# Mutations in an antibody Fv against a DUF6879 protein

The starting design was an antibody Fv modelled against a mostly helical surface of a DUF6879 domain-containing protein from Streptomycetaceae. All structures and outcomes here are computed predictions, untested by experiment.

Target sequence: MSDPLPAAGGTYLDQEAYIADFERRFWNLGSEGFWKLERMQSYDEGDFPSWQALRRGDWEESLRLIEELRTEYEEYYGKISAAGFALHRVRVVERPIAPYIQWELHLLRTKYEYGERVSVLDATEIVGDETGGPLPELCVLGTEAVYVLDYTPAGAPNGAVRHTDPAMVTRARALIRRLHSAGEPLESYFRREVAELPPPRGV

Starting design: VH: QITLKESGPTLVKPTQTLTLTCTVSGFSVIVYQMNWIRQPPGKALEWLGVIFMTGFKIYNAAFMSRLTITKDNSKNQVVLTMNNMDPVDTATYYCARLGRGGGLDNEAYWGQGTLVTVSS VL: DIQMTQSPSSLSASVGDRVTITCKASQDIEEYLAWYQQKPGKAPKLLIYDASTRATGVPDRFSGSGYGTDFTFTISSLQPEDIATYFCQQYDYARKTFGQGTKLEIK

Predicted complex (target, then binder):
């Protein structure tokens, strides 16, 4: 049996510690960059305004609030570009597309337009990787760290297990890179599967 | 040039709500952690809280029941709100960008501070 | 919260003296320790970060060392303009804490 990340050997960080550790490392990434794997089909986004509008059933307002983020994304992705590294994201999608995922794909399209390298992968394409269970929620920071992200049953962020062993970090990045290459670029997926969807029904 | 400037009332009455605004020039509050710190006259510095680039907030437990930190990205401002002020809250209040918070450098930048006096 | 215990609380020394101030953390904070100088009526000025790295423009006479829980700040040859209060700050977690300060005076 192949386990892409052994369960043992990490350091548990609660949510406050995880955020502080992440932000300390994020801005100094080298050419290996940032790699994220999103496997869950819903997260609790807290007080994020566009997600709150989705929850109220106000799809038009939700989309408008995503558009308002462009000024912030110009600053954010501009700083990342100036720092000389790239963000890579794999979004695994199950069918039928959940309301949260439909909403998130609109948000990710905006991030994609500002330079985030987002690849969409159908869950049926990773069955071979998931014989031992669903792939974990992962975030890899260059050569320094990989976080196995922890969530409450309701989907709210709940800290992470951090690994700093170079072999572990290299394995995690290699996994996400492979999945990223196997997926479809977000813009192509969005046009084909998302653009014509009716407003989502509740979250 | 990087500058941070605290503005707001310098005198408040007990039980009133204090609102202070930190106006930032020379960097964007969108991509840096921003802190509030205070110093009662003749006493040590007390960290009040931080707002992260994502809007996540962490408050000193001693103040969290009456403290709110927010930011206005369009004005490049960070706002401190503190309810139910008491004479023991008399202090110089600072906003600051501290090291290892959202940047490529570890330099720290403090505002000049504003003295807030709480008295009848 | 991580407590920072700073010693001594005050110190009197002559120009040219070597001055040493210590901070002890209540738990392991690795190298995430800064030293500040604060003159009366002014905002703190960063001198040392990551326990031992001088901030930009800080003279060579200021240095720091330590790792884990025990940290030392040194002025190798005290100058008249070094009259100030000095304090440490930990930033291992998002929750910052400060030492109570050391008031440094010239004899």
């Amino acid at each position: 049996m192949s386990d892409p990340l052994p369960a043992a050997g990490g350091t548990y960080l609660d949510q406050e510690a995880y955020i502080a550790d992440f932000e300390r490392r994020f801005w100094n990434l080298g050419s290996e960059g940032f790699w994220k794997l999103e496997r869950m089909q819903s997260y609790d986004e807290g007080d994020f305004p566009s997600w709150q509008a989705l929850r109220r059933g106000d799809w038009e307002e939700s989309l408008r609030l995503i558009e308002e983020l462009r000024t912030e994304y110009e600053e954010y992705y501009g700083k990342i570009s100036a720092a000389g590294f790239a963000l890579h994201r794999v979004r695994v999608v199950e069918r039928p597309i959940a309301p949260y995922i439909q909403w998130e794909l609109h948000l990710l399209r905006t991030k994609y337009e500002y330079g985030e390298r987002v690849s969409v992968l159908d869950a049926t394409e990773i069955v071979g990787d998931e014989t031992g269970g669903p792939l974990p929620e992962l975030c890899v920071l260059g050569t320094e760290a990989v976080y196995v992200l922890d969530y409450t049953p309701a989907g709210a962020p709940n800290g992470a297990v951090r690994h700093t062993d170079p072999a572990m970090v290299t394995r995690a990045r290699a996994l996400i890179r492979r999945l990223h290459s196997a997926g479809e670029p977000l813009e192509s997926y969005f046009r084909r599967e998302v653009a014509e969807l009716p407003p989502p029904r509740g979250v | 040039q990087i500058t941070l400037k605290e503005s707001g009332p310098t005198l408040v009455k007990p039980t009133q709500t204090l609102t202070l605004t930190c106006t930032v020039s020379g960097f964007s509050v969108i991509v840096y952690q921003m802190n509030w710190i205070r110093q009662p006259p003749g006493k040590a510095l007390e960290w009040l809280g931080v707002i992260f680039m994502t809007g996540f907030k962490i408050y000193n437990a001693a103040f969290m029941s009456r403290l709110t930190i927010t930011k206005d990205n369009s004005k490049n401002q960070v706002v401190l709100t503190m309810n139910n002020m008491d004479p023991v809250d008399t202090a110089t209040y600072y906003c600051a960008r501290l090291g290892r918070g959202g940047g490529l450098d570890n330099e720290a930048y403090w505002g000049q501070g504003t003295l807030v006096t709480v008295s009848s | 919260d991580i407590q920072m215990t700073q010693s001594p609380s005050s110190l009197s020394a002559s120009v040219g003296d070597r001055v040493t101030i210590t901070c002890k953390a209540s738990q392991d904070i690795e190298e995430y320790l800064a030293w500040y100088q604060q003159k009366p009526g002014k905002a703190p000025k960063l001198l040392i970060y990551d326990a031992s790295t001088r901030a930009t423009g800080v003279p060579d006479r200021f240095s720091g060392s330590g790792y884990g829980t025990d940290f030392t700040f040194t002025i190798s040859s005290l100058q008249p303009e070094d009259i100030a209060t000095y304090f440490c700050q930990q930033y291992d977690y998002a929750r910052k804490t400060f030492g109570q300060g050391t008031k440094l005076e010239i004899k």

Numbering is sequential along each chain. Binder residues carry VH or VL, and unprefixed residues belong to the target.

In CDR-H1, VH Ser28 and VH Ile30 lay against Glu75, while VH Val31 packed against Trp27, Tyr76 and Lys79. CDR-H2 covered a patch running from Gln15 to Trp27, and framework VH Asn73 hydrogen-bonded to Glu72. CDR-H3 reached Trp27 and placed VH Arg100 near the like-charged Arg24. CDR-L3 contacted Arg24 and Glu16. Each mutant was compared with the parent sequence, meaning the best design up to that point.

## VL p.Asp92Leu

The mutant was set against the parent sequence, and its predicted binding was far inferior. VL Asp92 had made a backbone hydrogen bond to Arg24. Leucine removed a negative charge beside that arginine, but the mutant could not be placed reliably on the target, so the cause remained unclear. The mutation was dropped.

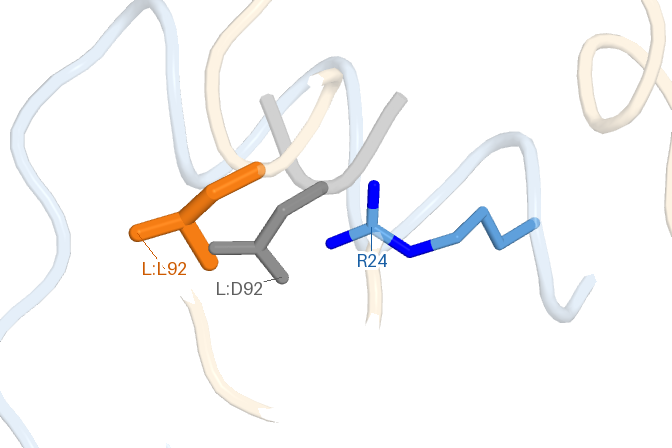
VL p.Asp92Leu beside Arg24, with the old side chain gray, the new one orange and the target blue. Throughout, dashed lines are the polar contacts of just the one model drawn; the text counts only contacts that most of the models share.

## VH p.Ile58His, VH p.Leu104Asn and VL p.Tyr32Asp

Applied to the parent sequence, these mutations strongly disfavored predicted binding. VH Ile58 had rested against Glu16 and VH Leu104 against Trp27, while VL Tyr32 had grazed Arg24. Making all three more polar may have cost packing, but no dependable pose emerged to show it. The set was discarded.

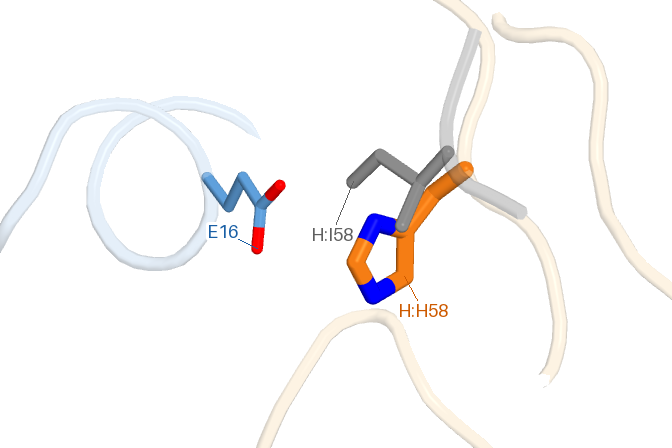
VH p.Ile58His beside Glu16.

## VH p.Phe52Tyr, VH p.Ile58Ala and VL p.Arg95Lys

Prediction for this mutant versus the parent sequence: equivalent. VH Tyr52 packed against Ile19 and Glu23 as phenylalanine had, and VL Lys95 preserved the salt bridge to Glu16, consistent with two conservative swaps. VH Ala58 lost contact with Glu16. Elsewhere, VH Val31 left Trp27 and VH Arg100 left Arg24, while CDR-L3 gained contacts with Arg24 and Glu16. The parent sequence stayed.

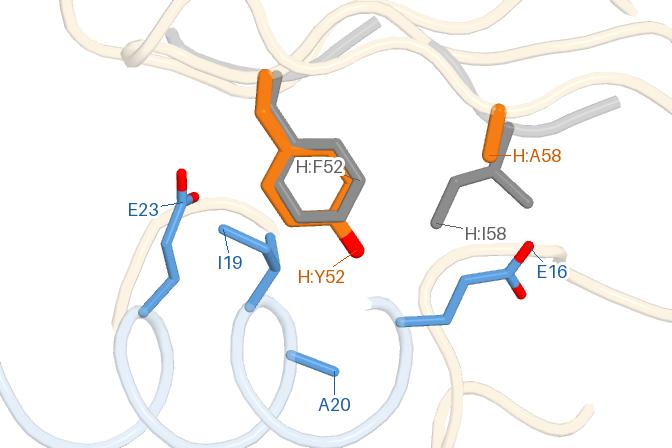
VH p.Phe52Tyr and VH p.Ile58Ala with Glu16, Ile19, Ala20 and Glu23.

## VH p.Ile30Val

The mutant's modelled affinity appeared higher than that of the parent sequence. Valine, one carbon smaller, kept isoleucine's packing against Glu72 and Glu75. Neighbouring VH Val31 gained a backbone hydrogen bond to Lys79, and VL Tyr93 gained contact with Ala20. The smaller branched side chain may have let CDR-H1 settle better against the helix. The mutation was carried forward.

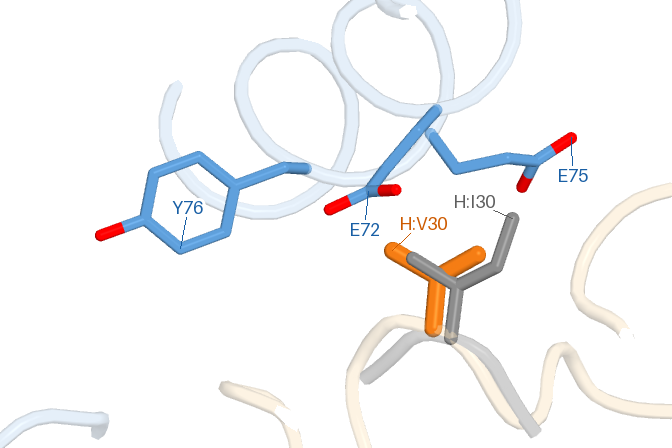
VH p.Ile30Val with Glu72, Glu75 and Tyr76.

## VH p.Ser28Thr, VH p.Tyr32Ser and VL p.Tyr93Phe

Set against the parent sequence, this mutant was indistinguishable in predicted binding. VH Thr28 met Glu75 as serine had. VH Ser32 gave up a by now marginal contact with Lys79, and VL Phe93 lost tyrosine's packing against Ala17 and Ala20. Backbone hydrogen bonds to Lys79 also went, perhaps offset by VH Val30 reaching Tyr76 and VH Thr54 bonding to Glu23. None of the mutations was kept.

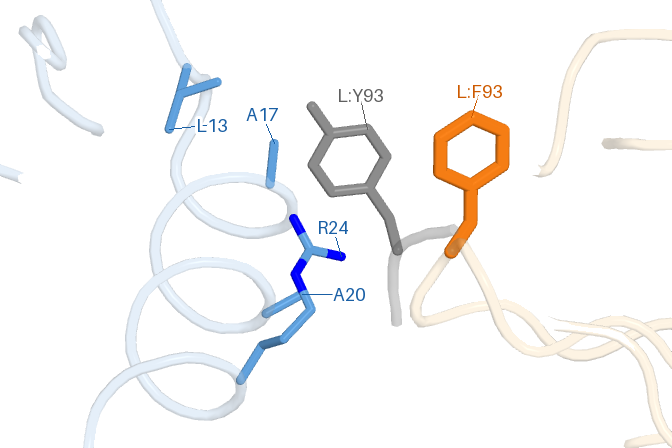
VL p.Tyr93Phe with Leu13, Ala17, Ala20 and Arg24.

## VH p.Val31Asp, VH p.Arg100Phe and VL p.Tyr93Val

Introduced into the parent sequence, these mutations heavily disfavored computed binding. VH Val31 had sat among Trp27, Tyr76 and Lys79, VH Arg100 against Arg24, and VL Tyr93 against Ala17 and Ala20. Burying a carboxylate beside aromatic rings could be costly, but with three changes and no trustworthy complex, that remained a guess. The parent sequence was retained.

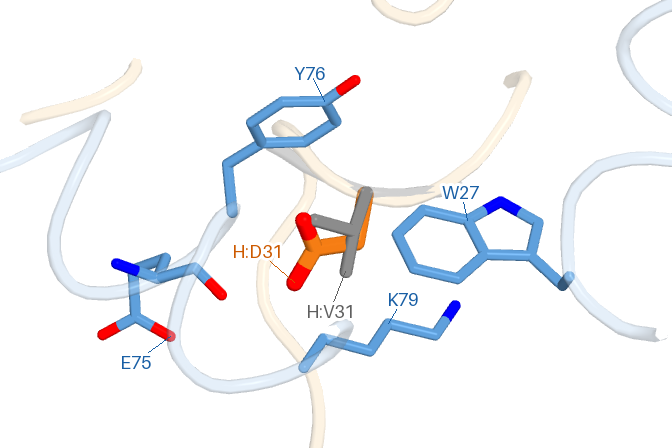
VH p.Val31Asp, laid onto the parent's pose, with Trp27, Glu75, Tyr76 and Lys79.

## VL p.Asp92Tyr, VL p.Tyr93Phe and VL p.Arg95Asn

Prediction against the parent sequence: far worse. These CDR-L3 positions had supplied, respectively, a backbone hydrogen bond to Arg24, packing against Ala17 and Ala20, and the Glu16 salt bridge. The mutant's placement was too uncertain to tell whether the added ring or the removed charges mattered more. It was set aside.

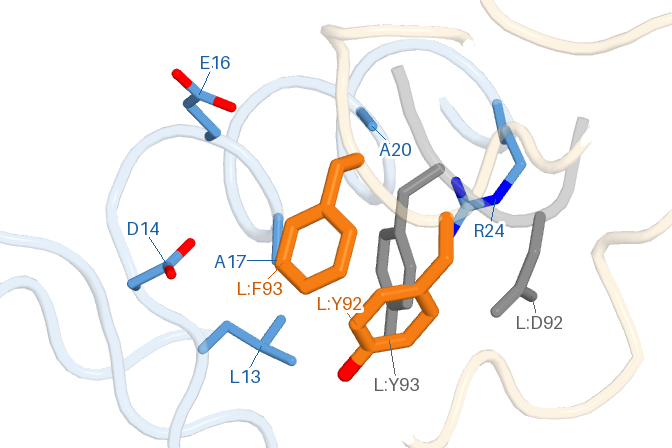
VL p.Asp92Tyr and VL p.Tyr93Phe near Glu16, Ala17, Ala20 and Arg24.

## VH p.Val31Trp, VH p.Gly102Gln and VL p.Tyr32Gln

The mutant's expected affinity appeared much lower than that of the parent sequence. The Fv adopted a different pose, in which VH Trp31 held none of valine's contacts with Trp27, Tyr76 and Lys79. VH Gln102 bonded to Ser81, replacing glycine's backbone hydrogen bonds to Trp27 and Lys79, and VL position 32 moved from the edge of Arg24 to Arg117. Possibly the larger VH side chains did not fit the original site. Nothing was carried forward.

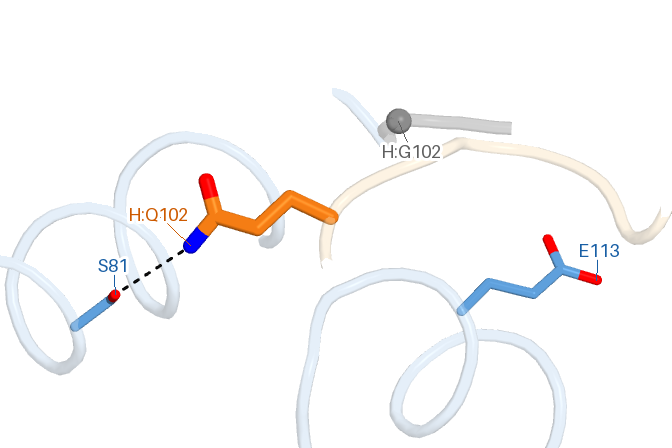
VH p.Gly102Gln with Ser81 and Glu113, the parent binder laid onto the mutant's pose.

## VL p.Asp92Leu and VL p.Tyr93Ala

The double mutant was set against the parent sequence, and its predicted binding was superior. VL Leu92 kept the backbone hydrogen bond to Arg24, and VL Tyr91 added another, although VL Ala93 no longer reached Ala17 or Ala20. The same leucine had fared far worse alone in the starting design, so its effect evidently depended on context. Removing the adjacent ring may have given the loop room, though VH Val30 was also now present. Both mutations were kept.

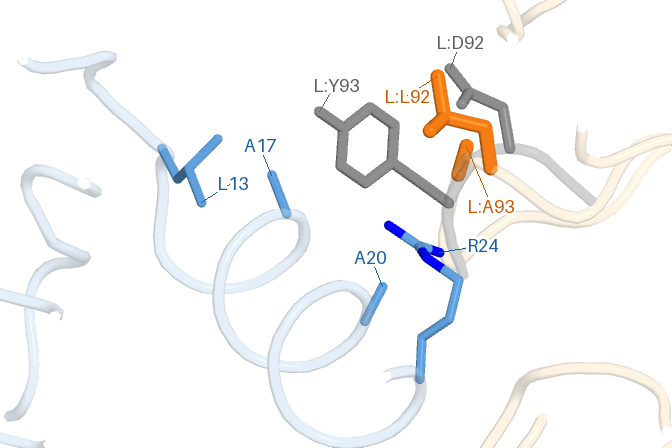
VL p.Asp92Leu and VL p.Tyr93Ala with Leu13, Ala17, Ala20 and Arg24.

## VH p.Ile58Ala

Applied to the parent sequence, this mutation favored predicted binding. Alanine still touched Glu16, while VH Phe52 gained packing against Ala20, and VH Met53 gained contact with Phe26 and a backbone hydrogen bond to Glu23. Less bulk may have let CDR-H2 sit closer, a benefit not evident in the earlier triple mutant on a different background. VH Ala58 joined the parent sequence.

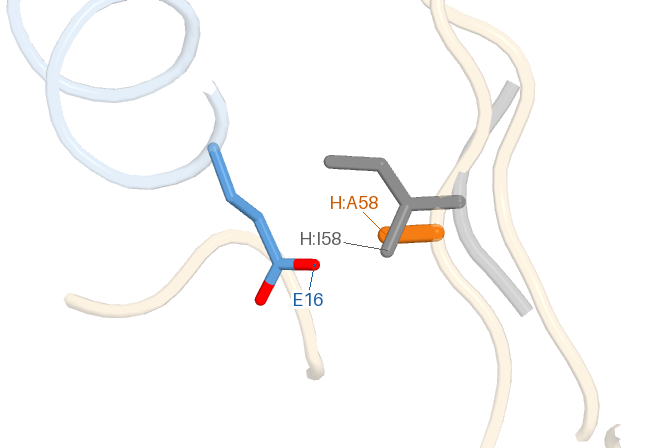
VH p.Ile58Ala beside Glu16.

## VH p.Thr54Ser

Computed result versus the parent sequence: equivalent. This CDR-H2 threonine had only brushed Glu23, whereas serine made a backbone hydrogen bond to it. Such a bond may gain little when it replaces one to water. The mutation was not kept.

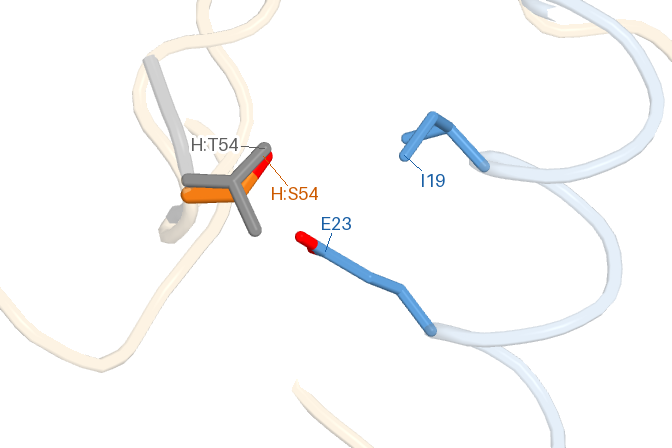
VH p.Thr54Ser with Ile19 and Glu23.

## VH p.Gly103Leu and VH p.Leu104Gln

The mutant's modelled affinity seemed about the same as that of the parent sequence. In CDR-H3, VH Leu103 packed against Trp27 and Lys79, where glycine had only skimmed Trp27. VH Gln104 kept a faint contact with Trp27 but lost that with Asn28, and VH Thr54 gained a backbone bond to Glu23. The contacts did not explain why the extra packing brought no benefit. The parent sequence stood.

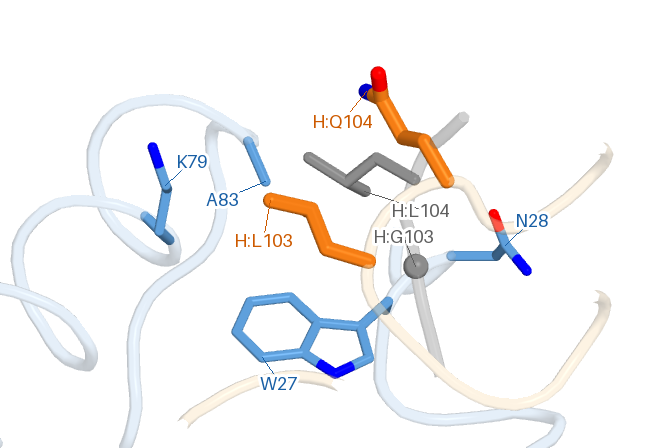
VH p.Gly103Leu and VH p.Leu104Gln with Trp27, Asn28, Lys79 and Ala83.

## VH p.Gly99Pro, VH p.Leu104Ile and VL p.Ile29Val

Compared with the parent sequence, this mutant showed superior predicted binding. VH Ile104 packed against Trp27 and Asn28, which leucine had scarcely reached. VH Arg100 gained packing and a hydrogen bond to the backbone of Glu23, and VH Tyr32 bonded to Lys79 again. VH position 99 and VL position 29 made no lasting target contact before or after. Proline may have stiffened CDR-H3 while isoleucine's branching suited the tryptophan surface, but their effects were not separated. All three mutations were carried forward.

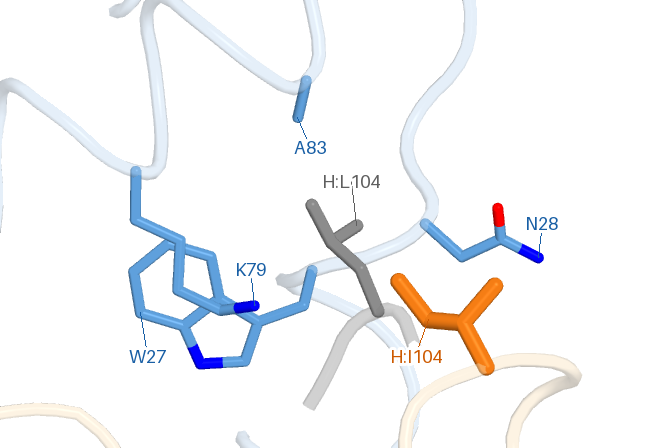
VH p.Leu104Ile with Trp27, Asn28, Lys79 and Ala83.

## VL p.Tyr32Leu

In the parent sequence, this mutation was predicted to be binding-neutral. The CDR-L1 tyrosine now lay against Arg24 and leucine did likewise, suggesting that the contact needed no aromatic ring. Tyrosine was retained.

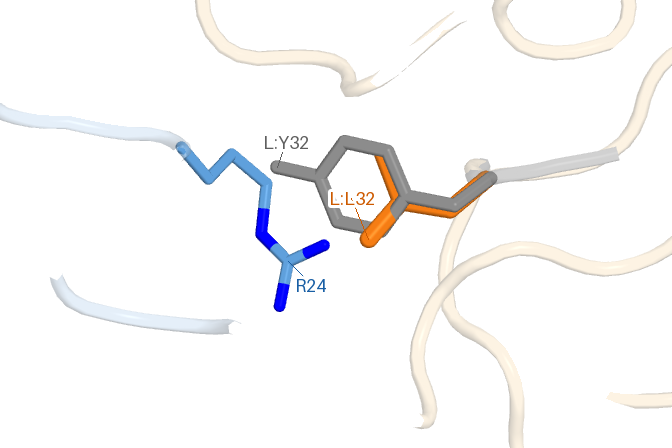
VL p.Tyr32Leu beside Arg24.

## VL p.Arg95Lys

Prediction relative to the parent sequence: equivalent. Lysine kept arginine's packing against Glu16 but lost the salt bridge, which therefore seemed dispensable in this background. Arginine stayed.

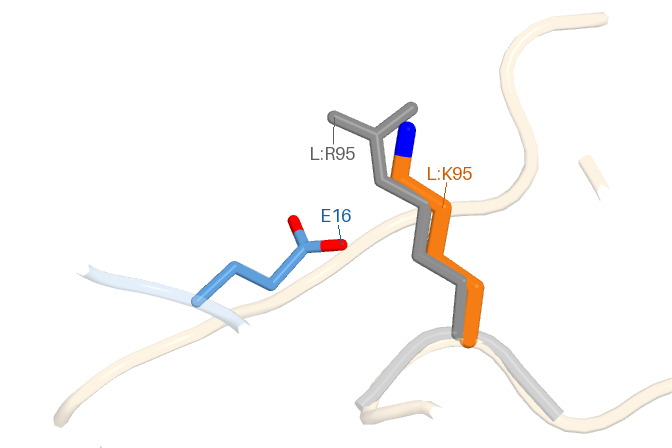
VL p.Arg95Lys beside Glu16.

## The resulting design and the target's preferences

The best design overall carried VH p.Ile30Val, p.Ile58Ala, p.Gly99Pro and p.Leu104Ile, with VL p.Ile29Val, p.Asp92Leu and p.Tyr93Ala. Its predicted binding was far better than the starting design's, and its interface was modelled with confidence.

Final design: VH: QITLKESGPTLVKPTQTLTLTCTVSGFSVVVYQMNWIRQPPGKALEWLGVIFMTGFKAYNAAFMSRLTITKDNSKNQVVLTMNNMDPVDTATYYCARLPRGGGIDNEAYWGQGTLVTVSS VL: DIQMTQSPSSLSASVGDRVTITCKASQDVEEYLAWYQQKPGKAPKLLIYDASTRATGVPDRFSGSGYGTDFTFTISSLQPEDIATYFCQQYLAARKTFGQGTKLEIK

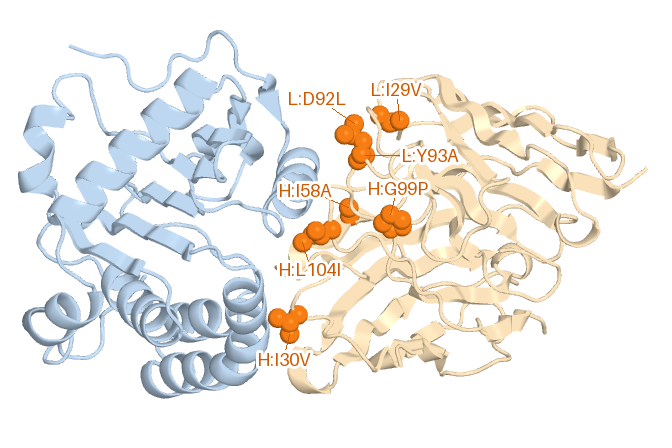
The final complex, with the target pale blue, the binder pale orange and side chains that differ from the start as orange spheres.

The predictions favor nonpolar packing around Trp27, supplied by VH Val31, VH Met53 and VH Ile104, and aromatic rings over Ile19 at VH positions 52 and 56. Polar contacts surround this core: VH Asn73 meets Glu72, VH Tyr32 and VH Asp105 hold Lys79, and VH Arg100, VL Tyr91 and VL Leu92 make backbone hydrogen bonds to Arg24.

They also favor compact side chains at VH positions 30 and 58, and leucine at VL 92 when paired with alanine at VL 93. Serine is tolerated at VH 54, leucine at VL 32, and either basic residue at VL 95 beside Glu16. They argue against a large hydrophobic residue at VL 92 next to an aromatic VL 93. On the evidence of combined mutations only, they also disfavor charge or bulk at VH 31 and replacing the glycine at VH 102.